Nanobody mutations at a loop of Azospirillum excisionase

A leucine sits in a loop just past a helix of the Azospirillum excisionase, and all three CDRs of the starting nanobody gather around it. Every structure here is predicted, and every verdict on binding is computed from those structures rather than measured.

Target sequence: MAKVDHKQPAPEPPRIEKAGYSVPEFCYGAGIGRSKAYELMGDGLIRFVTVGRRRIITDSPAEFLARVASNTGG

Starting nanobody: QVQLVESGGGSVQAGGSLRLSCAASGSTFSNYITGWFRQAPGKEREGVAALTRRGKPIYYADSVKGRFTVSLDNAKNTVYLQMNSLKPEDTALYYCAAVPPGVITFGNPAYYAYWGQGTQVTVSA

In silico complex, binder last:
Amino acid sequence: MAKVDHKQPAPEPPRIEKAGYSVPEFCYGAGIGRSKAYELMGDGLIRFVTVGRRRIITDSPAEFLARVASNTGG
Amino acid sequence: QVQLVESGGGSVQAGGSLRLSCAASGSTFSNYITGWFRQAPGKEREGVAALTRRGKPIYYADSVKGRFTVSLDNAKNTVYLQMNSLKPEDTALYYCAAVPPGVITFGNPAYYAYWGQGTQVTVSA
Repeated sequence: MAKVDHKQPAPEPPRIEKAGYSVPEFCYGAGIGRSKAYELMGDGLIRFVTVGRRRIITDSPAEFLARVASNTGG
Repeated sequence: QVQLVESGGGSVQAGGSLRLSCAASGSTFSNYITGWFRQAPGKEREGVAALTRRGKPIYYADSVKGRFTVSLDNAKNTVYLQMNSLKPEDTALYYCAAVPPGVITFGNPAYYAYWGQGTQVTVSA
């Protein structure tokens, strides 16, 4: 029988990184309400593009939360 | 695009006030996050204050909170830094900087794309 001790797990397959978030997706990922998301877009504190009638947020929830953390310490 | 020119620097005694101006041409401040930065001799450039594209203050360094106020006059396409209760430690070359909207660290100069040439503030004891 082949030795199974200490064998590394198979590598995860490559994945395409998520480049855009719908407003509901961004709100879910960042833990904020829709009102706050629209305020942030209007203030220019998160980026978005418009595709048809939809806004697609192009900053990630993780980047946003890291900004909040770094800006609290001044 | 945007060109930034600071003015209003000068010499003042401790406890005094100055108002710095940053005039934009080639574009409007409503297209940018705007920050004020300063650099004293021998020190790294540090963030002082920042405001949103709508003119909402979003950042002040701890060392200036309660003393400095950032604001926007859209009609004049000018950002101001009102500096009250000045201290010798505030002596520096002050810069205005702008960056297109996005997720940034407001006090980190590496995020800002457009810079003025700076205006000197000197505070004597």

Numbering runs sequentially along each chain, with no antibody scheme. The leucine is target L45, touched by binder I33, T52, I58 and F106. CDR2 faces the acidic helix end at target E39 and D43, while CDR3 reaches from target G44 to N71. Mutations are always in the binder, and each design is compared with the reference, the best design so far.

1. From what the model says, R53L+R54Y+G102V likely diminishes binding greatly. In the reference, both arginines hydrogen-bond to the backbone of target G42, binder R54 pairs with target D43, and binder G102 bonds to the backbone of target G44. The mutant has no reliable pose, and the blame cannot be divided among its mutations.

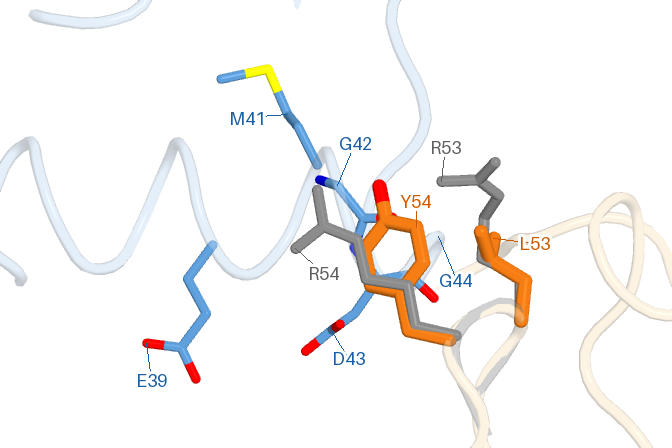
R53L and R54Y overlaid on the reference pose near target G42, D43 and G44, with old side chains gray, new ones orange and target residues blue. Only one of the repeated predictions is pictured each time, with dashes for its possible hydrogen bonds; a bond that most other predictions lack is treated as absent in the text.

2. Incorporating R53G is predicted to reduce affinity. The arginine lies against target D43 and G44, and without it the model cannot place the nanobody with confidence. Glycine may both remove useful packing and loosen CDR2.

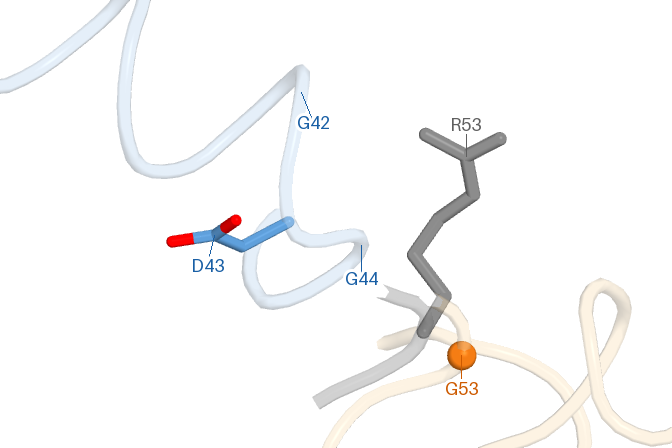
R53G beside target G42, D43 and G44.

3. Once F106W is in the sequence, predicted affinity is much lower. The phenylalanine rests on target L45 and N71, its backbone bonded to the latter. No convincing complex forms with tryptophan, perhaps because the larger ring does not fit.

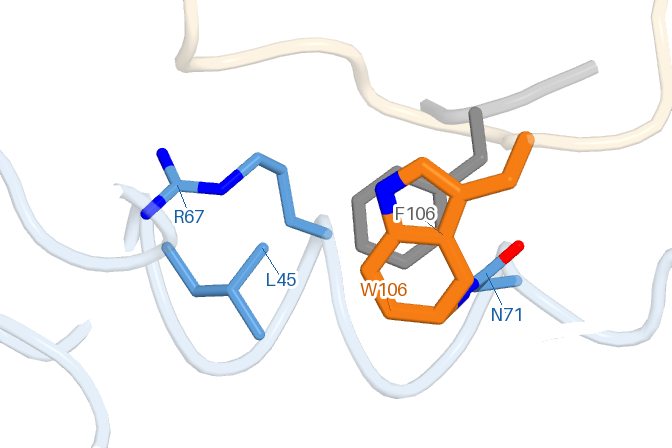
F106W with target L45, R67 and N71.

4. The model suggests that I104E diminishes binding. The isoleucine contributes a backbone hydrogen bond to target N71, which glutamate could also make, yet the pose becomes uncertain. The contacts do not explain this, though a negative charge near target D59 may be unwelcome.

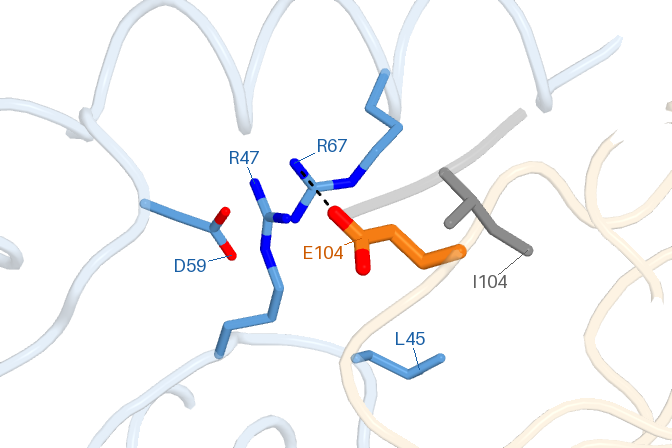
I104E among target L45, R47, D59 and R67.

5. Incorporating F106N is expected to reduce affinity sharply. A small polar amide replaces the ring lying on target L45 and N71, and no dependable pose remains. The position seems to need some nonpolar bulk.

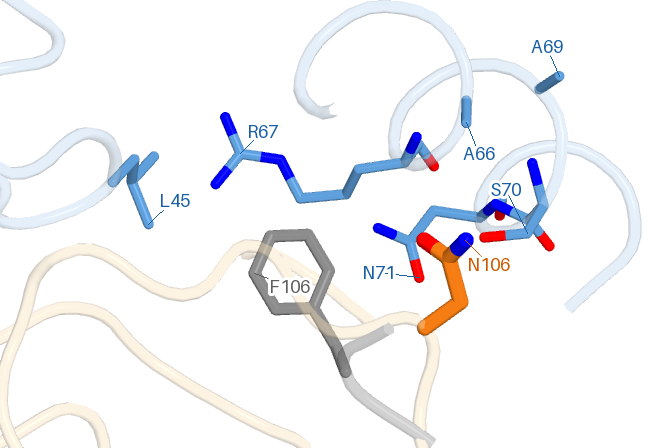
F106N overlaid on the reference pose near target L45, R67 and N71.

6. With R54Q+K56Y+G102W in place, computed affinity is far lower. The mutations remove CDR2's salt bridges to target E39 and D43 and put a large ring where the binder backbone meets target G44. Either could explain the unresolved pose.

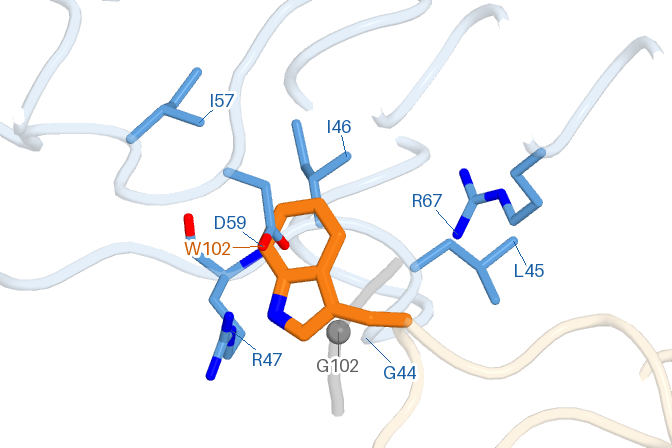
G102W overlaid on the reference pose near target G44, L45 and I46.

7. According to the model, F106L likely enhances binding. Leucine keeps the packing and backbone bond to target N71 but no longer reaches target L45. Elsewhere, binder R53 gains packing on target G42, and binder T105 loses its bond to target S70. The contacts show no obvious gain, but a medium-sized hydrophobe may sit here more comfortably than a ring or an amide. This design becomes the reference.

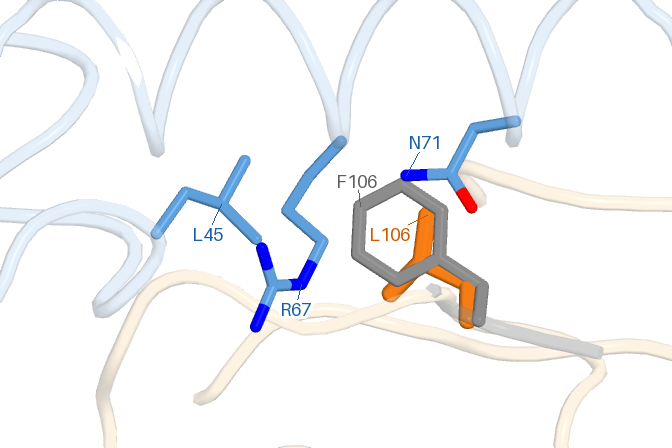
F106L with target L45, R67 and N71.

8. Introducing R54K is predicted to reduce affinity greatly. Lysine keeps the charge, yet the model finds no settled pose. In this background, arginine's branched guanidinium may be needed to engage target D43 and the backbone of target G42 together.

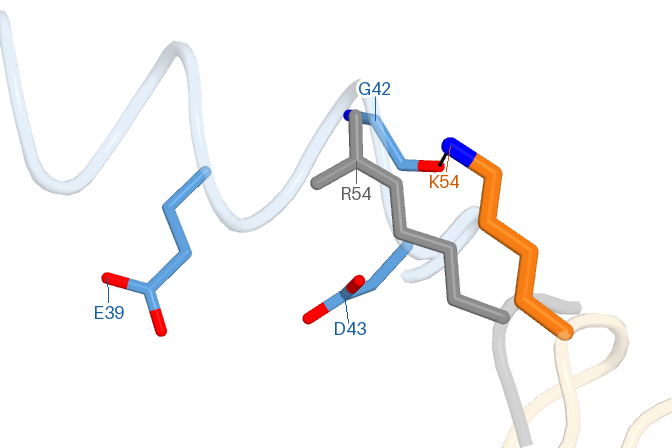
R54K beside target E39, G42 and D43.

9. Once V103I is in the sequence, modelled affinity is lower. Isoleucine touches target I46, D59, E63, F64 and R67 just as valine does, but the backbone bond to target D59 disappears. The extra carbon probably holds the main chain away.

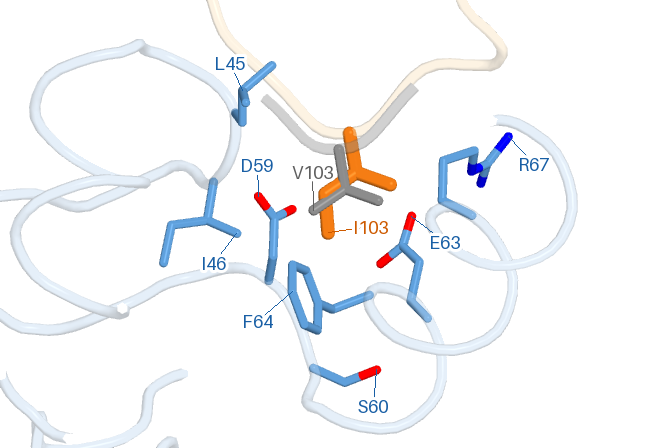
V103I among target I46, D59, E63, F64 and R67.

10. From what the model says, R53I+R54K+V103A likely enhances binding greatly. Alanine packs only against target D59 and F64, but its backbone keeps the bond to target D59 and adds bonds to target L45 and R67. Binder T105 gains a bond to the backbone of target R67, while binder Y111 loses its bond to that residue. In CDR2, both side-chain bonds to target G42 go, as does position 54's salt bridge, though binder I53 keeps the backbone bond to target D43. A smaller residue may let CDR3 seat closer, but no mutation can take sole credit, and R54K alone was harmful. All three carry forward in the new reference.

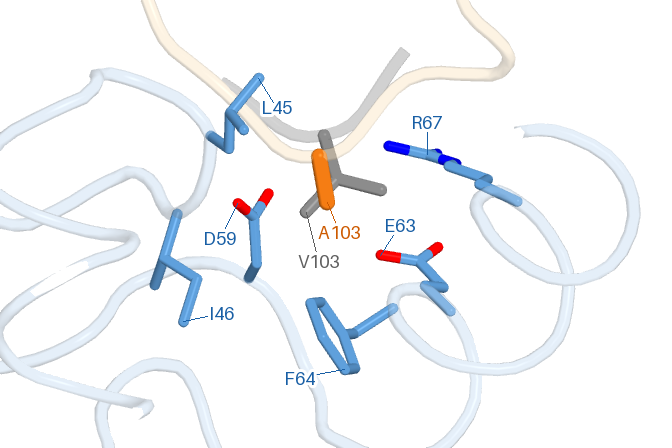
V103A among target L45, D59, F64 and R67.

11. Incorporating T52H is expected to cut affinity severely. The threonine sits against target D43, and histidine leaves no trustworthy pose. Its ring plausibly crowds the close approach of CDR2.

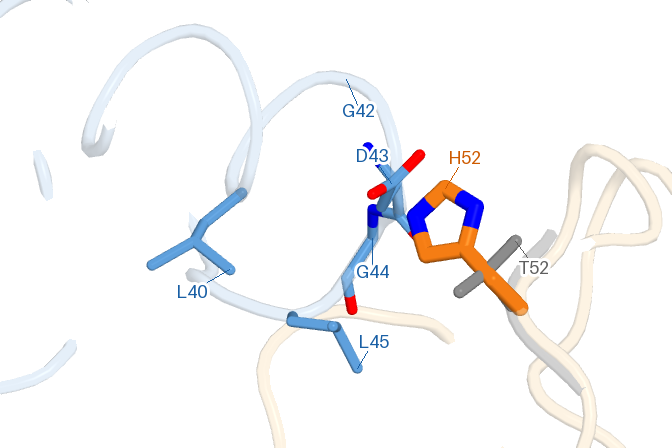
T52H overlaid on the reference pose near target D43, G44 and L45.

12. With G107R in the sequence, predicted affinity is much lower. The glycine only grazes target N71, so lost contacts hardly explain why the complex becomes uncertain. CDR3 may need glycine's small size or backbone freedom.

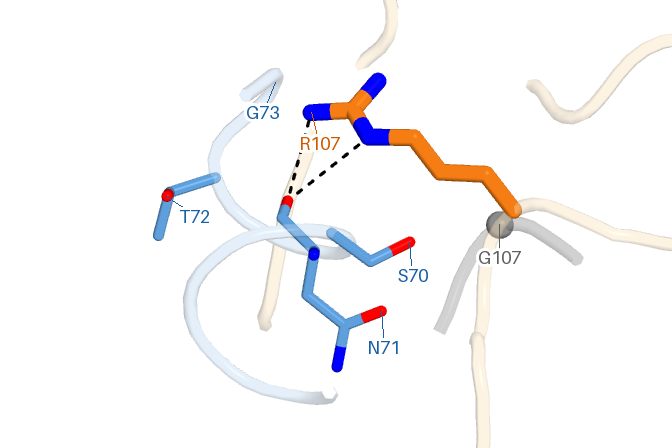
G107R beside target S70, N71, T72 and G73.

13. The model indicates that I33Q greatly diminishes binding. This isoleucine is CDR1's hydrophobic contact with target L45, and glutamine gives no reliable placement. An amide is presumably a poor cover for the leucine.

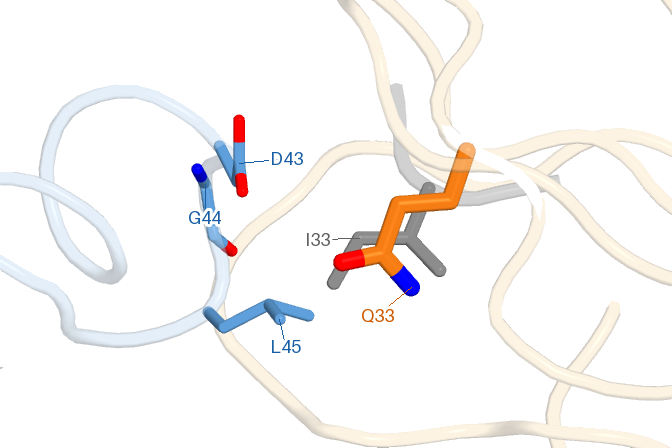
I33Q near target D43, G44 and L45.

14. Introducing P101V is predicted to reduce affinity sharply. The proline lies on target G44, and with valine the pose is undetermined. Valine is also nonpolar, so the ring's shape or its restraint on the backbone probably matters.

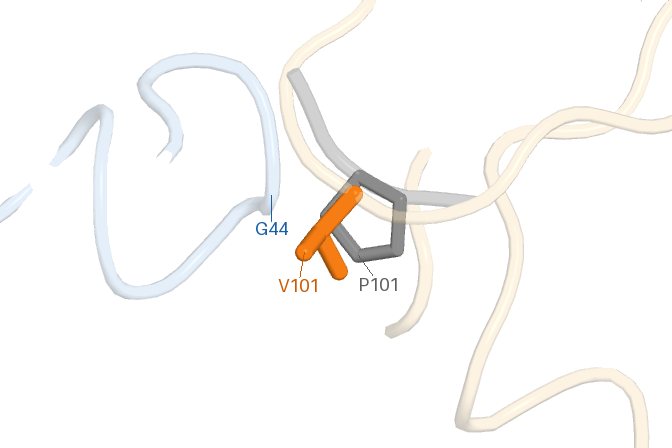
P101V beside target G44.

15. Once I53H+G107H+Y111W is in place, computed affinity is far lower. Binder H53 still bonds to target D43, but no longer backbone to backbone. Binder H107 gains bonds to target S70, and binder W111 stays on target R67. CDR2 picks up other contacts, but binder I33 leaves target L45 and binder K54 trades packing on target G42 for a hydrogen bond. The new contacts may come at the expense of the central fit, though the responsible mutation is unclear.

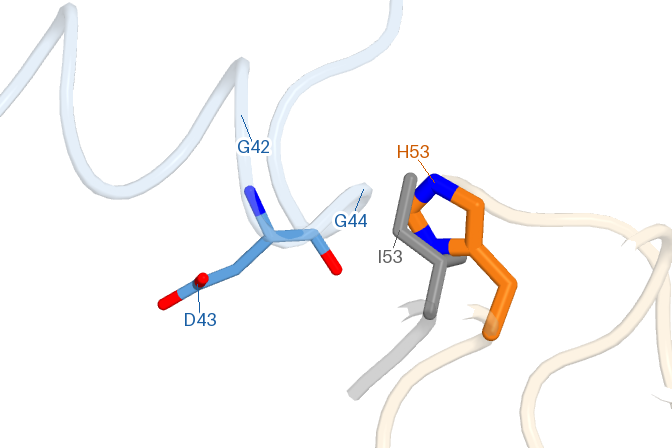
I53H beside target G42, D43 and G44.

16. According to the model, Y59E likely enhances binding. The tyrosine only brushes target N71. Glutamate packs against target N71 and T72 and hydrogen-bonds to target T72 and G73, while the backbones of binder E59 and Y60 pair with target G74. A carboxylate suits exposed amide and hydroxyl groups, and probably helps secure the target's tail. This design becomes the reference.

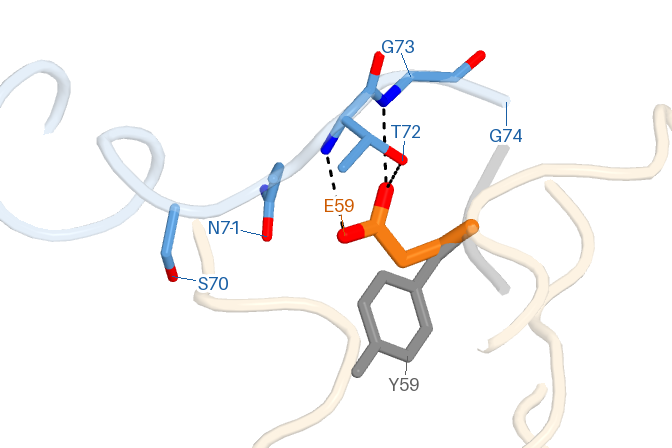
Y59E along target N71, T72, G73 and G74.

17. Incorporating P101G is expected to reduce affinity greatly. Glycine removes the ring resting on target G44, and no credible pose emerges. Together with the valine result, this suggests that proline shapes CDR3 for the neighbouring backbone bonds.

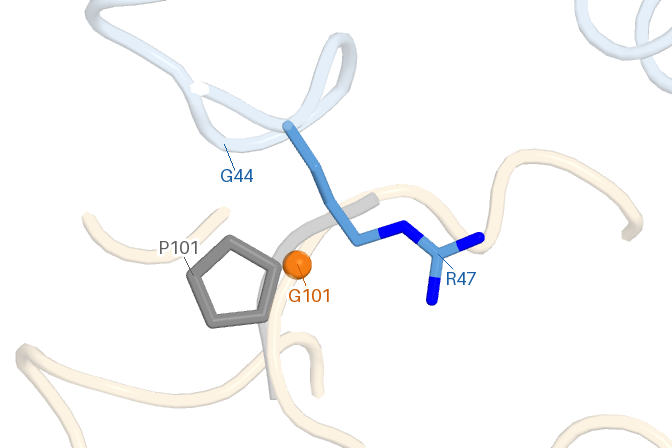
P101G near target G44 and R47.

18. With I53R+I58E+A103V in the sequence, modelled affinity is much lower. Two mutations restore starting residues, at target D43 and near target F64, and the third puts a charge where binder I58 covers target L45. The model cannot settle on a complex. Burying that charge is a plausible cause, but it is not tested alone.

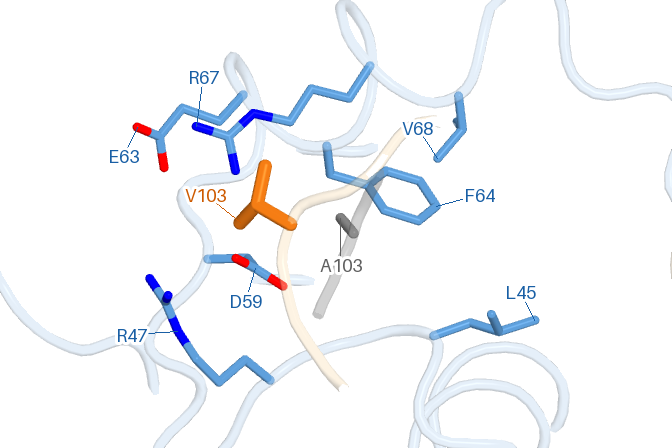
A103V overlaid on the reference pose among target L45, D59, F64 and R67.

19. From what the model says, K54M+E59R+I104L likely diminishes binding greatly. The replaced residues contact target G42, the tail and N71 respectively, and the mutant has no well-defined pose. Arginine cannot accept hydrogen bonds as glutamate does, though the other mutations may also contribute.

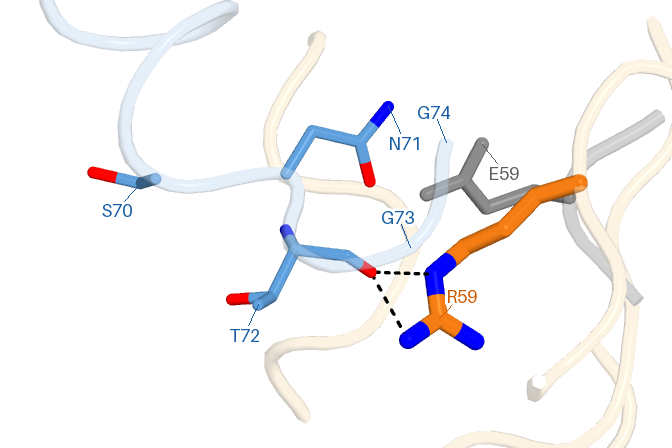
E59R along target N71, T72, G73 and G74.

The best is design 16, which carries R53I+R54K+Y59E+V103A+F106L and is predicted to bind far better than the start, with a confidently modelled interface.

Final nanobody: QVQLVESGGGSVQAGGSLRLSCAASGSTFSNYITGWFRQAPGKEREGVAALTIKGKPIEYADSVKGRFTVSLDNAKNTVYLQMNSLKPEDTALYYCAAVPPGAITLGNPAYYAYWGQGTQVTVSA

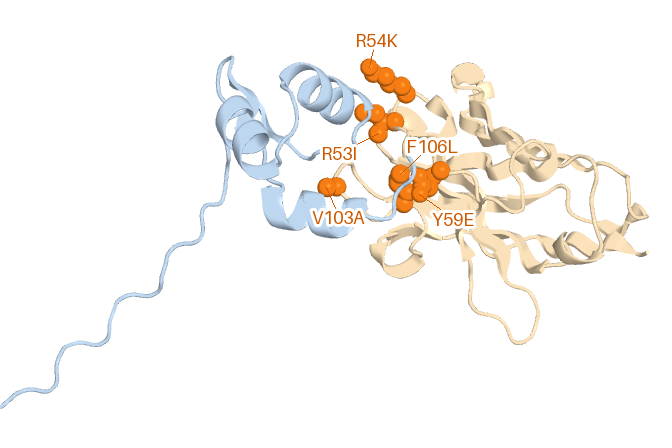
The final complex, with the target pale blue, the binder pale orange and side chains that differ from the start as orange spheres.

The predictions favor a binder that lays its own backbone, at positions 53, 102 and 103, against that of target D43 to L45. In CDR3 that goes with proline at 101, glycine at 102 and 107, and a small residue at 103, where alanine succeeds in company with binder I53 and K54. They also favor nonpolar binder I33 and I58 over target L45, a compact residue at 52, and binder K56 facing target E39 and D43, although 56, 58 and 102 are never mutated alone. Toward the target's tail, the preferred binder residues are leucine at 106 and glutamate at 59. The changes to avoid are added bulk at binder positions 52, 103, 106 and 107, polar replacements at 33, 104 and 106, and loss of the proline.